Mutational analysis of a nanobody designed against a dihydroneopterin aldolase/epimerase domain-containing protein

Target, from an Alphaproteobacteria bacterium: MSESSPNSVERRNLISAHANTSMAVDFVTTFSGQISHSNGPEIATIKIDVRYVPDKLVMDMTPLPDYLMRLNDLAHYPLEKLAGVILEDLSNELVPRWLHVTAAIGDSANPICHSVSFEDRQPNWDNPTLLARLTSI

Starting nanobody: QVQLQESGGGLVQAGGSLRLSCAASGSIAARYAITWYRQAPGKQREWVATMYSLGFTEYASSVEGRFTLSRDNAKNTVYLQMNSLKPEDTAVYYCNLAQAGVDYWGQGTQVTVSS

The site comprised an N-terminal stretch of the target (Asn7 to Arg12), a helix bearing Lys81, Glu88 and Asn92, and a strand bearing Asp120. Binder CDR2 lay against Ser8, Arg11 and the helix, CDR1 reached Asp120, and CDR3 met Asn92. Both chains were numbered sequentially, without an antibody numbering scheme.

All structures, and all effects on binding, were computed rather than measured. Each step applied several mutations together to the current lead, initially the starting nanobody.

1. Threonine 35 was mutated to tryptophan, serine 53 to isoleucine, phenylalanine 56 to leucine and glutamate 58 to arginine. On the target, Thr35 had contacted Val9, Ser53 Glu88, Phe56 Lys81 and Gly84, and Glu58 Arg11 and Tyr77. The variant ranked far lower and could not be placed reliably. Replacing a salt bridge to Arg11 with a like charge may have contributed.

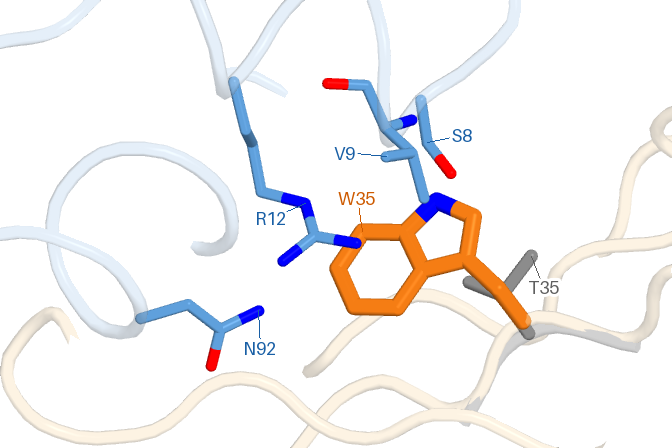
Threonine 35 (gray) to tryptophan (orange), overlaid on the earlier pose, with target Ser8, Val9 and Arg12 in blue. Here and below, any dashes link polar atoms that lie close in one sampled model; only those that persist from model to model count as bonds in the text.

2. Threonine 50 was changed to serine, leucine 54 to asparagine and glycine 101 to alanine. Thr50 had hydrogen-bonded to target Ser8, Leu54 had rested on Glu88, and Gly101 had grazed Glu93. This was a much poorer predicted binder. No dependable binding mode emerged, possibly because nonpolar packing was lost in CDR2.

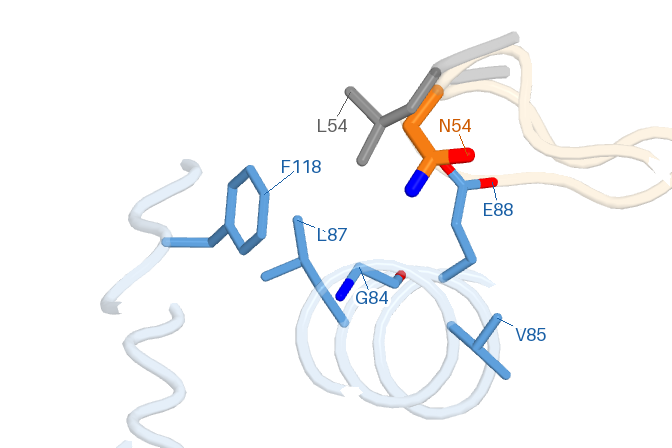
Leucine 54 to asparagine, overlaid on the earlier pose near target Gly84, Leu87 and Glu88.

3. The mutations were tyrosine 32 to leucine, glutamine 99 to histidine, alanine 100 to valine and glycine 101 to glutamine. Ala100 had shared a backbone hydrogen bond with target Asn92, while the others had only brushed Glu88, Asn92 or Glu93. The set was predicted to destabilize the complex severely. Its pose was uncertain, and the bulkier CDR3 may have fitted poorly against the helix.

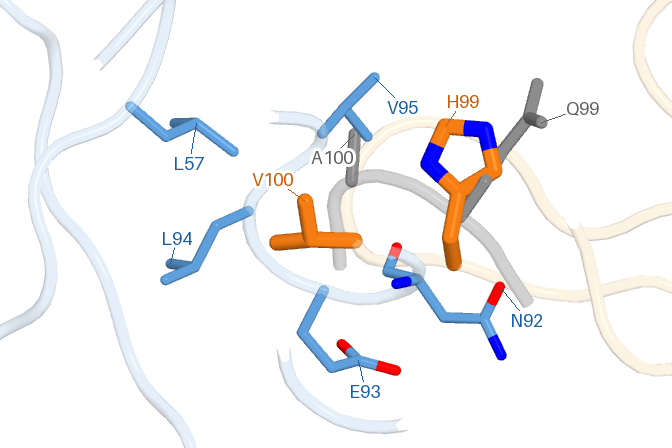
Alanine 100 to valine and glutamine 99 to histidine, with target Asn92, Glu93 and Val95.

4. This step combined threonine 50 to serine, leucine 54 to arginine, asparagine 96 to glycine and alanine 100 to threonine. Thr50, Leu54 and Ala100 had engaged target Ser8, Glu88 and Asn92, respectively, and Asn96 had skimmed Val9 and Arg12. The design underperformed badly in silico, leaving no trustworthy contacts to explain why.

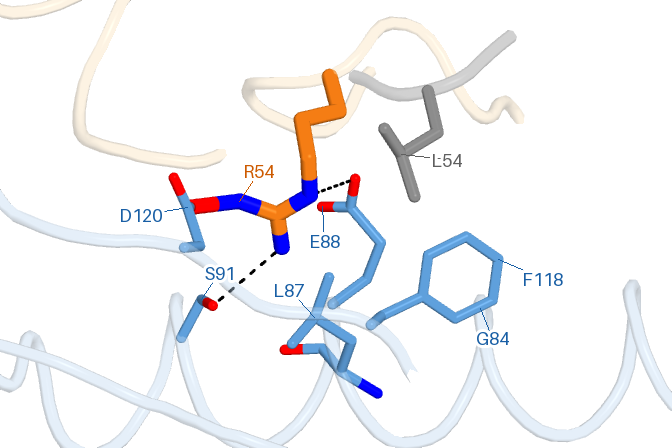
Leucine 54 to arginine, with target Leu87, Glu88 and Asp120.

5. Leucine 54 was mutated to arginine, phenylalanine 56 to isoleucine and glycine 101 to phenylalanine. The first two had covered target Glu88, Lys81 and Gly84, with Gly101 at the edge of Glu93. A far lower ranking followed. The binding geometry was unresolved, perhaps reflecting disturbed packing along the helix.

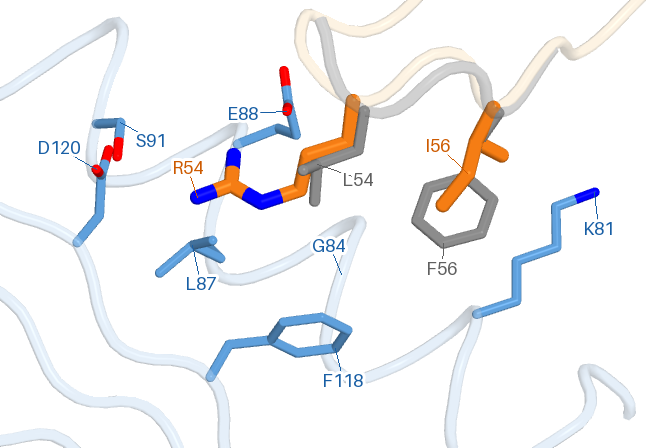
Leucine 54 to arginine and phenylalanine 56 to isoleucine, overlaid on the earlier pose near target Lys81, Gly84 and Glu88.

6. Arginine 31 was changed to alanine, tyrosine 32 to asparagine, threonine 50 to glutamine and glycine 101 to asparagine. Arg31 had formed a salt bridge with target Asp120 and Thr50 a hydrogen bond with Ser8, whereas the other two made marginal contact. Predicted binding was much poorer, and the starting nanobody remained the current lead. No credible pose was found; removal of the Arg31 charge was one plausible cause.

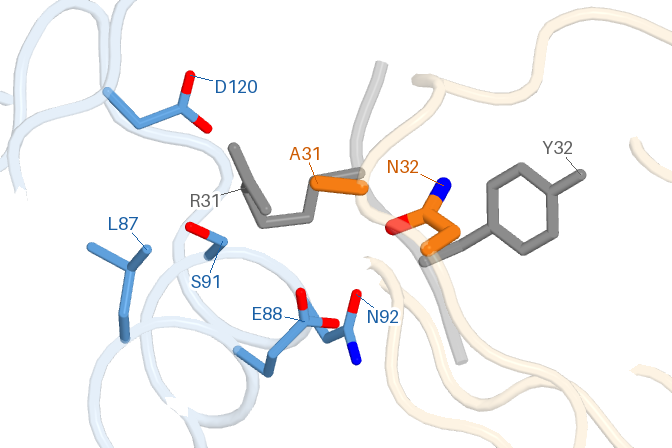
Arginine 31 to alanine and tyrosine 32 to asparagine, overlaid on the earlier pose near target Glu88, Ser91 and Asp120.

7. The mutations were alanine 30 to tryptophan, tyrosine 52 to phenylalanine and serine 53 to threonine. Ala30 had grazed target Pro123, while Tyr52 had hydrogen-bonded to Arg11 and Ser53 to Glu88. The variant ranked higher and became the current lead. In a shifted pose, Trp30 lay across target Arg121, Gln122 and Pro123, and Phe52 still packed against Ser8 and Glu88. The added indole surface may have outweighed the hydrogen bonds lost at positions 52 and 53.

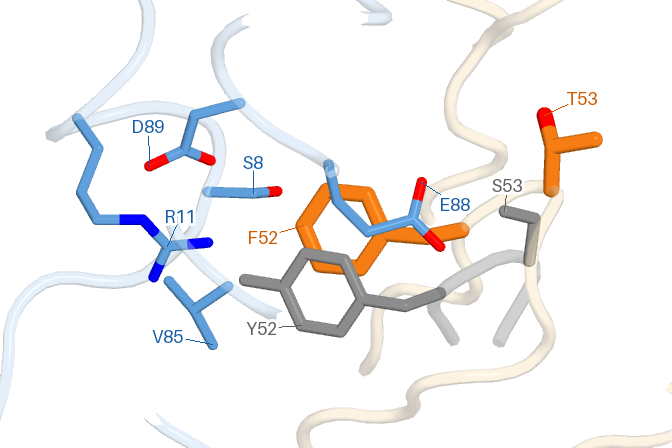
Tyrosine 52 to phenylalanine and serine 53 to threonine, with target Ser8, Arg11 and Glu88.

8. Leucine 54 was mutated to arginine, phenylalanine 56 to tyrosine, glutamate 58 to tyrosine and aspartate 103 to glutamine. Leu54 and Phe56 had packed around target Glu88, while Glu58 and Asp103 had paired with Arg11 and Arg12. These mutations were predicted to destabilize the complex greatly. The nanobody had no well-defined position, consistent with losing the acidic partners of both arginines.

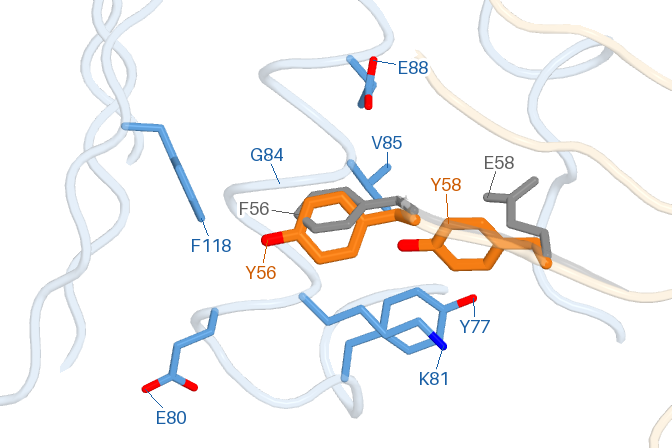
Glutamate 58 to tyrosine and phenylalanine 56 to tyrosine, overlaid on the earlier pose near target Tyr77, Lys81 and Val85.

9. This step combined threonine 35 to phenylalanine, phenylalanine 56 to leucine and asparagine 96 to leucine. Phe56 had rested on target Val85 and Glu88, while Thr35 and Asn96 had lightly touched Val9 and Arg12. The design ranked far below the current lead. Without a reliable model, crowding near Val9 and loss of the ring at position 56 remained tentative explanations.

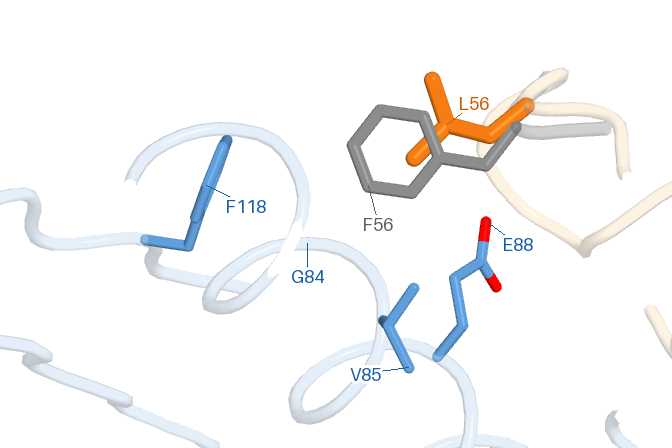
Phenylalanine 56 to leucine, overlaid on the earlier pose near target Gly84, Val85 and Glu88.

10. Alanine 33 was changed to serine, threonine 53 back to serine, alanine 98 to arginine and glycine 101 to arginine. Ala98 had contacted target Arg12 and Asn92, and the others had only skirted the helix. The variant outperformed the current lead in silico and replaced it. As the pose shifted, both new arginines formed salt bridges with target Glu93, Arg98 hydrogen-bonded to Asn13, and Arg101 to the backbone of Arg12 and Ile15. Ser33 bonded to Arg12, Glu88 and Asn92, and Ser53 again bonded to Glu88. Charge pairing at the previously little-used Glu93 probably helped.

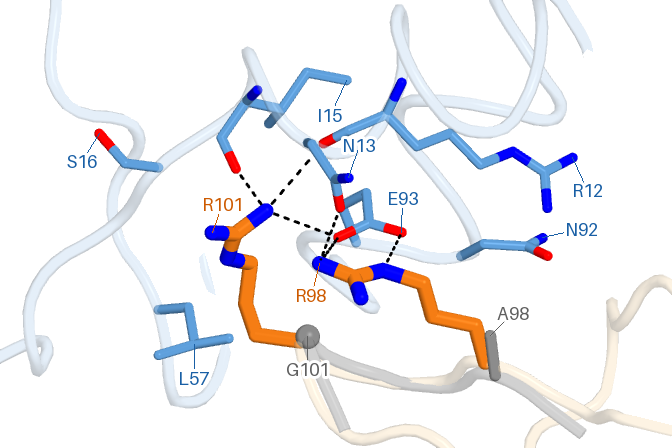
Glycine 101 to arginine and alanine 98 to arginine, with target Arg12, Asn13, Ile15 and Glu93.

11. Tryptophan 30 was mutated to phenylalanine, serine 53 to leucine and threonine 57 to valine. Trp30 had spanned target Asp120 to Pro123, Ser53 had hydrogen-bonded to Glu88, and Thr57 had brushed Lys81. The result was a poorer predicted binder. Phe30 made no persistent contact, and Leu53 kept the backbone bond to Glu88 but lacked the hydroxyl bond. Either loss could have mattered.

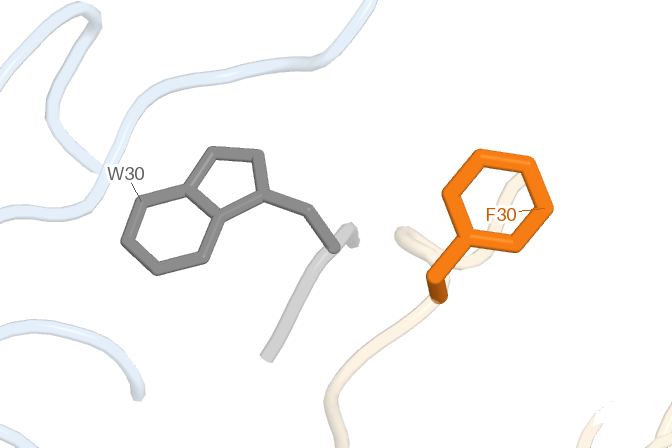
Tryptophan 30 to phenylalanine, with the old binder overlaid on the new pose and no target residue close enough to draw.

12. The mutations were serine 33 to asparagine, alanine 100 to glycine and arginine 101 to lysine. Ser33 had bonded to target Arg12, Glu88 and Asn92, Ala100 to Asn92, and Arg101 to Glu93, Arg12 and Ile15. The set was predicted to stabilize the complex and was carried forward. Gly100 and Lys101 preserved their predecessors' contacts, while Asn33 bonded only to Asn92, through its backbone. Elsewhere, binder Tyr37 gained a hydrogen bond to target Arg12, Trp47 packed against Val9, and Phe52 against Ser8. The benefit may thus have been indirect, since contacts at the mutated positions did not explain it.

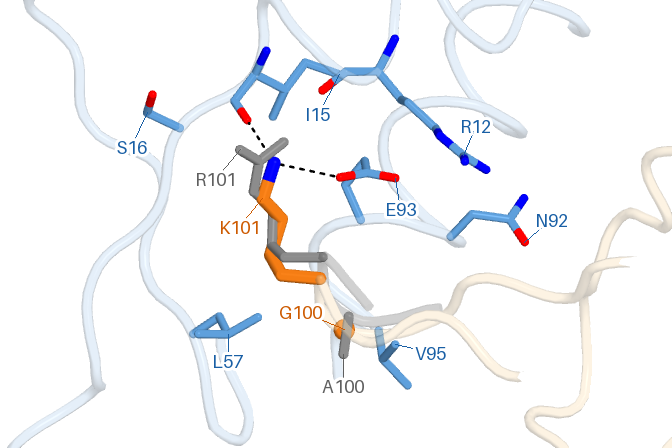
Arginine 101 to lysine and alanine 100 to glycine, with target Arg12, Ile15, Asn92 and Glu93.

13. Arginine 31 was changed to asparagine, threonine 50 to serine, leucine 54 to arginine and arginine 98 to proline. Arg31 and Arg98 had paired with target Asp120 and Glu93, Thr50 had bonded to Ser8, and Leu54 had covered Gly84 and Glu88. The variant ranked lower. Arg54 took over the Asp120 salt bridge and Ser50 retained Ser8. However, Pro98 could not pair with Glu93, and binder Tyr37 and Asn96 lost their bonds to target Arg12, which together may have accounted for the decline.

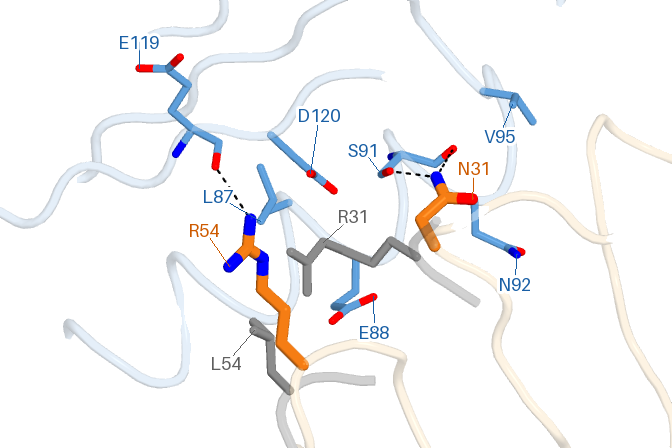
Leucine 54 to arginine and arginine 31 to asparagine, with target Glu88, Ser91, Glu119 and Asp120.

14. This step combined asparagine 33 to histidine, phenylalanine 52 to threonine, asparagine 96 to tryptophan and aspartate 103 to serine. Asn33 had bonded to target Asn92, Phe52 had contacted Ser8 and Glu88, and Asn96 and Asp103 had held Arg12. It underperformed in silico. In an altered pose, His33 lay against Arg12 and Glu88 and Trp96 against Val9, while Thr52 and Ser103 made little or no contact. The new packing apparently did not repay the loss of polar partners for Arg12, including binder Tyr37.

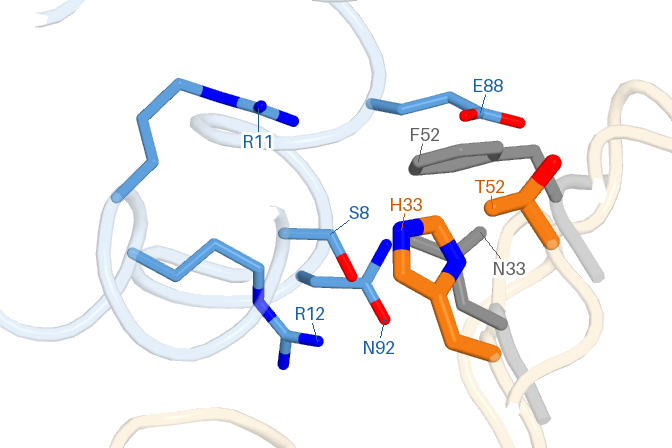
Asparagine 33 to histidine and phenylalanine 52 to threonine, with target Ser8, Arg12, Glu88 and Asn92.

15. Threonine 50 was mutated to valine, phenylalanine 56 to glutamate, arginine 98 to leucine and aspartate 103 to threonine. Thr50 had bonded to target Ser8, Phe56 had covered Lys81 and Gly84, and Arg98 and Asp103 had paired with Glu93 and Arg12. A much poorer predicted binder resulted. The nanobody moved, bringing Val50 against target Pro6 and leaving the other new residues largely disengaged. Losing salt bridges and aromatic packing together was the likely cause.

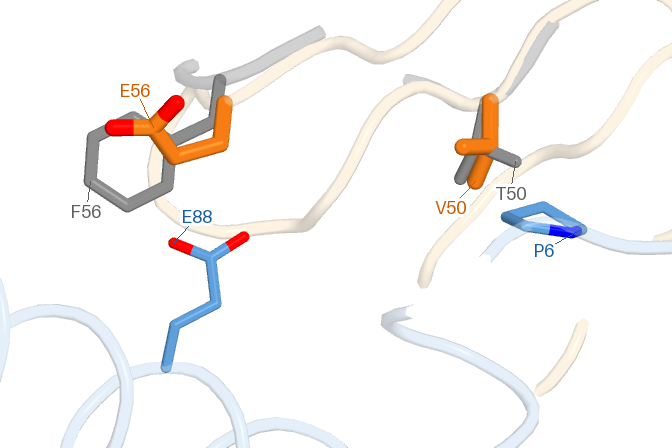
Phenylalanine 56 to glutamate and threonine 50 to valine, with the old binder overlaid on the new pose near target Pro6 and Glu88.

16. The mutations were threonine 50 to asparagine, serine 53 to glycine and glycine 100 to alanine. These residues had hydrogen-bonded to target Ser8, Glu88 and Asn92, respectively. The design ranked below the current lead. The backbone bonds at positions 53 and 100 survived, but the side-chain bonds at 50 and 53 disappeared, as did that from binder Tyr37 to target Arg12. This suggested that the small hydroxyl side chains were useful.

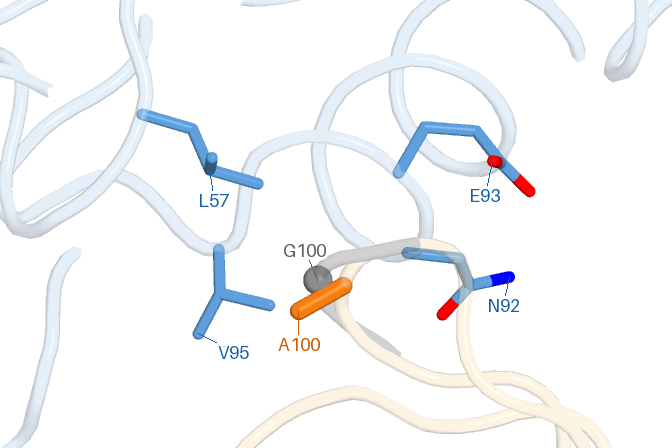
Glycine 100 to alanine, with target Leu57, Asn92, Glu93 and Val95.

The best design came from step 12 and ranked far above the start, with a confidently predicted interface. It differed by Trp30, Asn33, Phe52, Arg98, Gly100 and Lys101.

Final nanobody: QVQLQESGGGLVQAGGSLRLSCAASGSIAWRYNITWYRQAPGKQREWVATMFSLGFTEYASSVEGRFTLSRDNAKNTVYLQMNSLKPEDTAVYYCNLRQGKVDYWGQGTQVTVSS

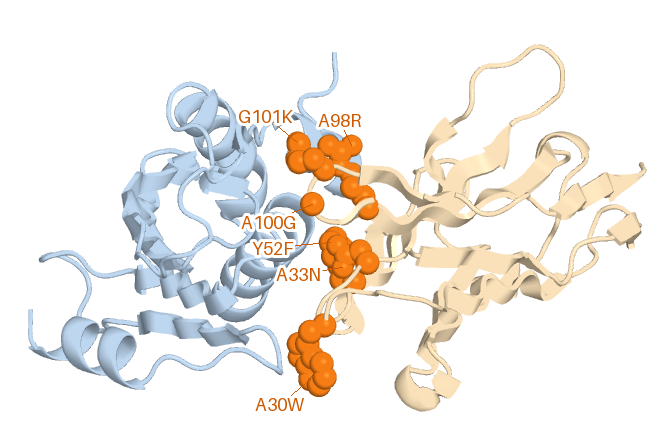
The final complex, with the target pale blue, the binder pale orange and side chains differing from the start as orange spheres.

Although no mutation was tested alone, the predictions favored a binder matching the target's charges: acidic Glu58 and Asp103 opposite Arg11 and Arg12, basic Arg31 opposite Asp120, and basic residues at 98 and 101 opposite Glu93. They also favored a large aromatic residue, Trp30, against target Pro123, and nonpolar Phe52, Leu54 and Phe56 along the helix from Lys81 to Glu88. Hydrogen bonds completed the modelled interface, from the hydroxyls of binder Thr50 and Ser53 to target Ser8 and Glu88, from Tyr37 and Asn96 to Arg12, and from the backbones of Asn33 and a small residue at 100 to Asn92.

The predictions disfavored combinations that removed these charges, replaced Thr50, Leu54 or Asn96, shrank Trp30, or put a large aromatic residue at position 35. Every variant lacking Phe56 ranked far lower, making that ring a particularly prudent one to keep.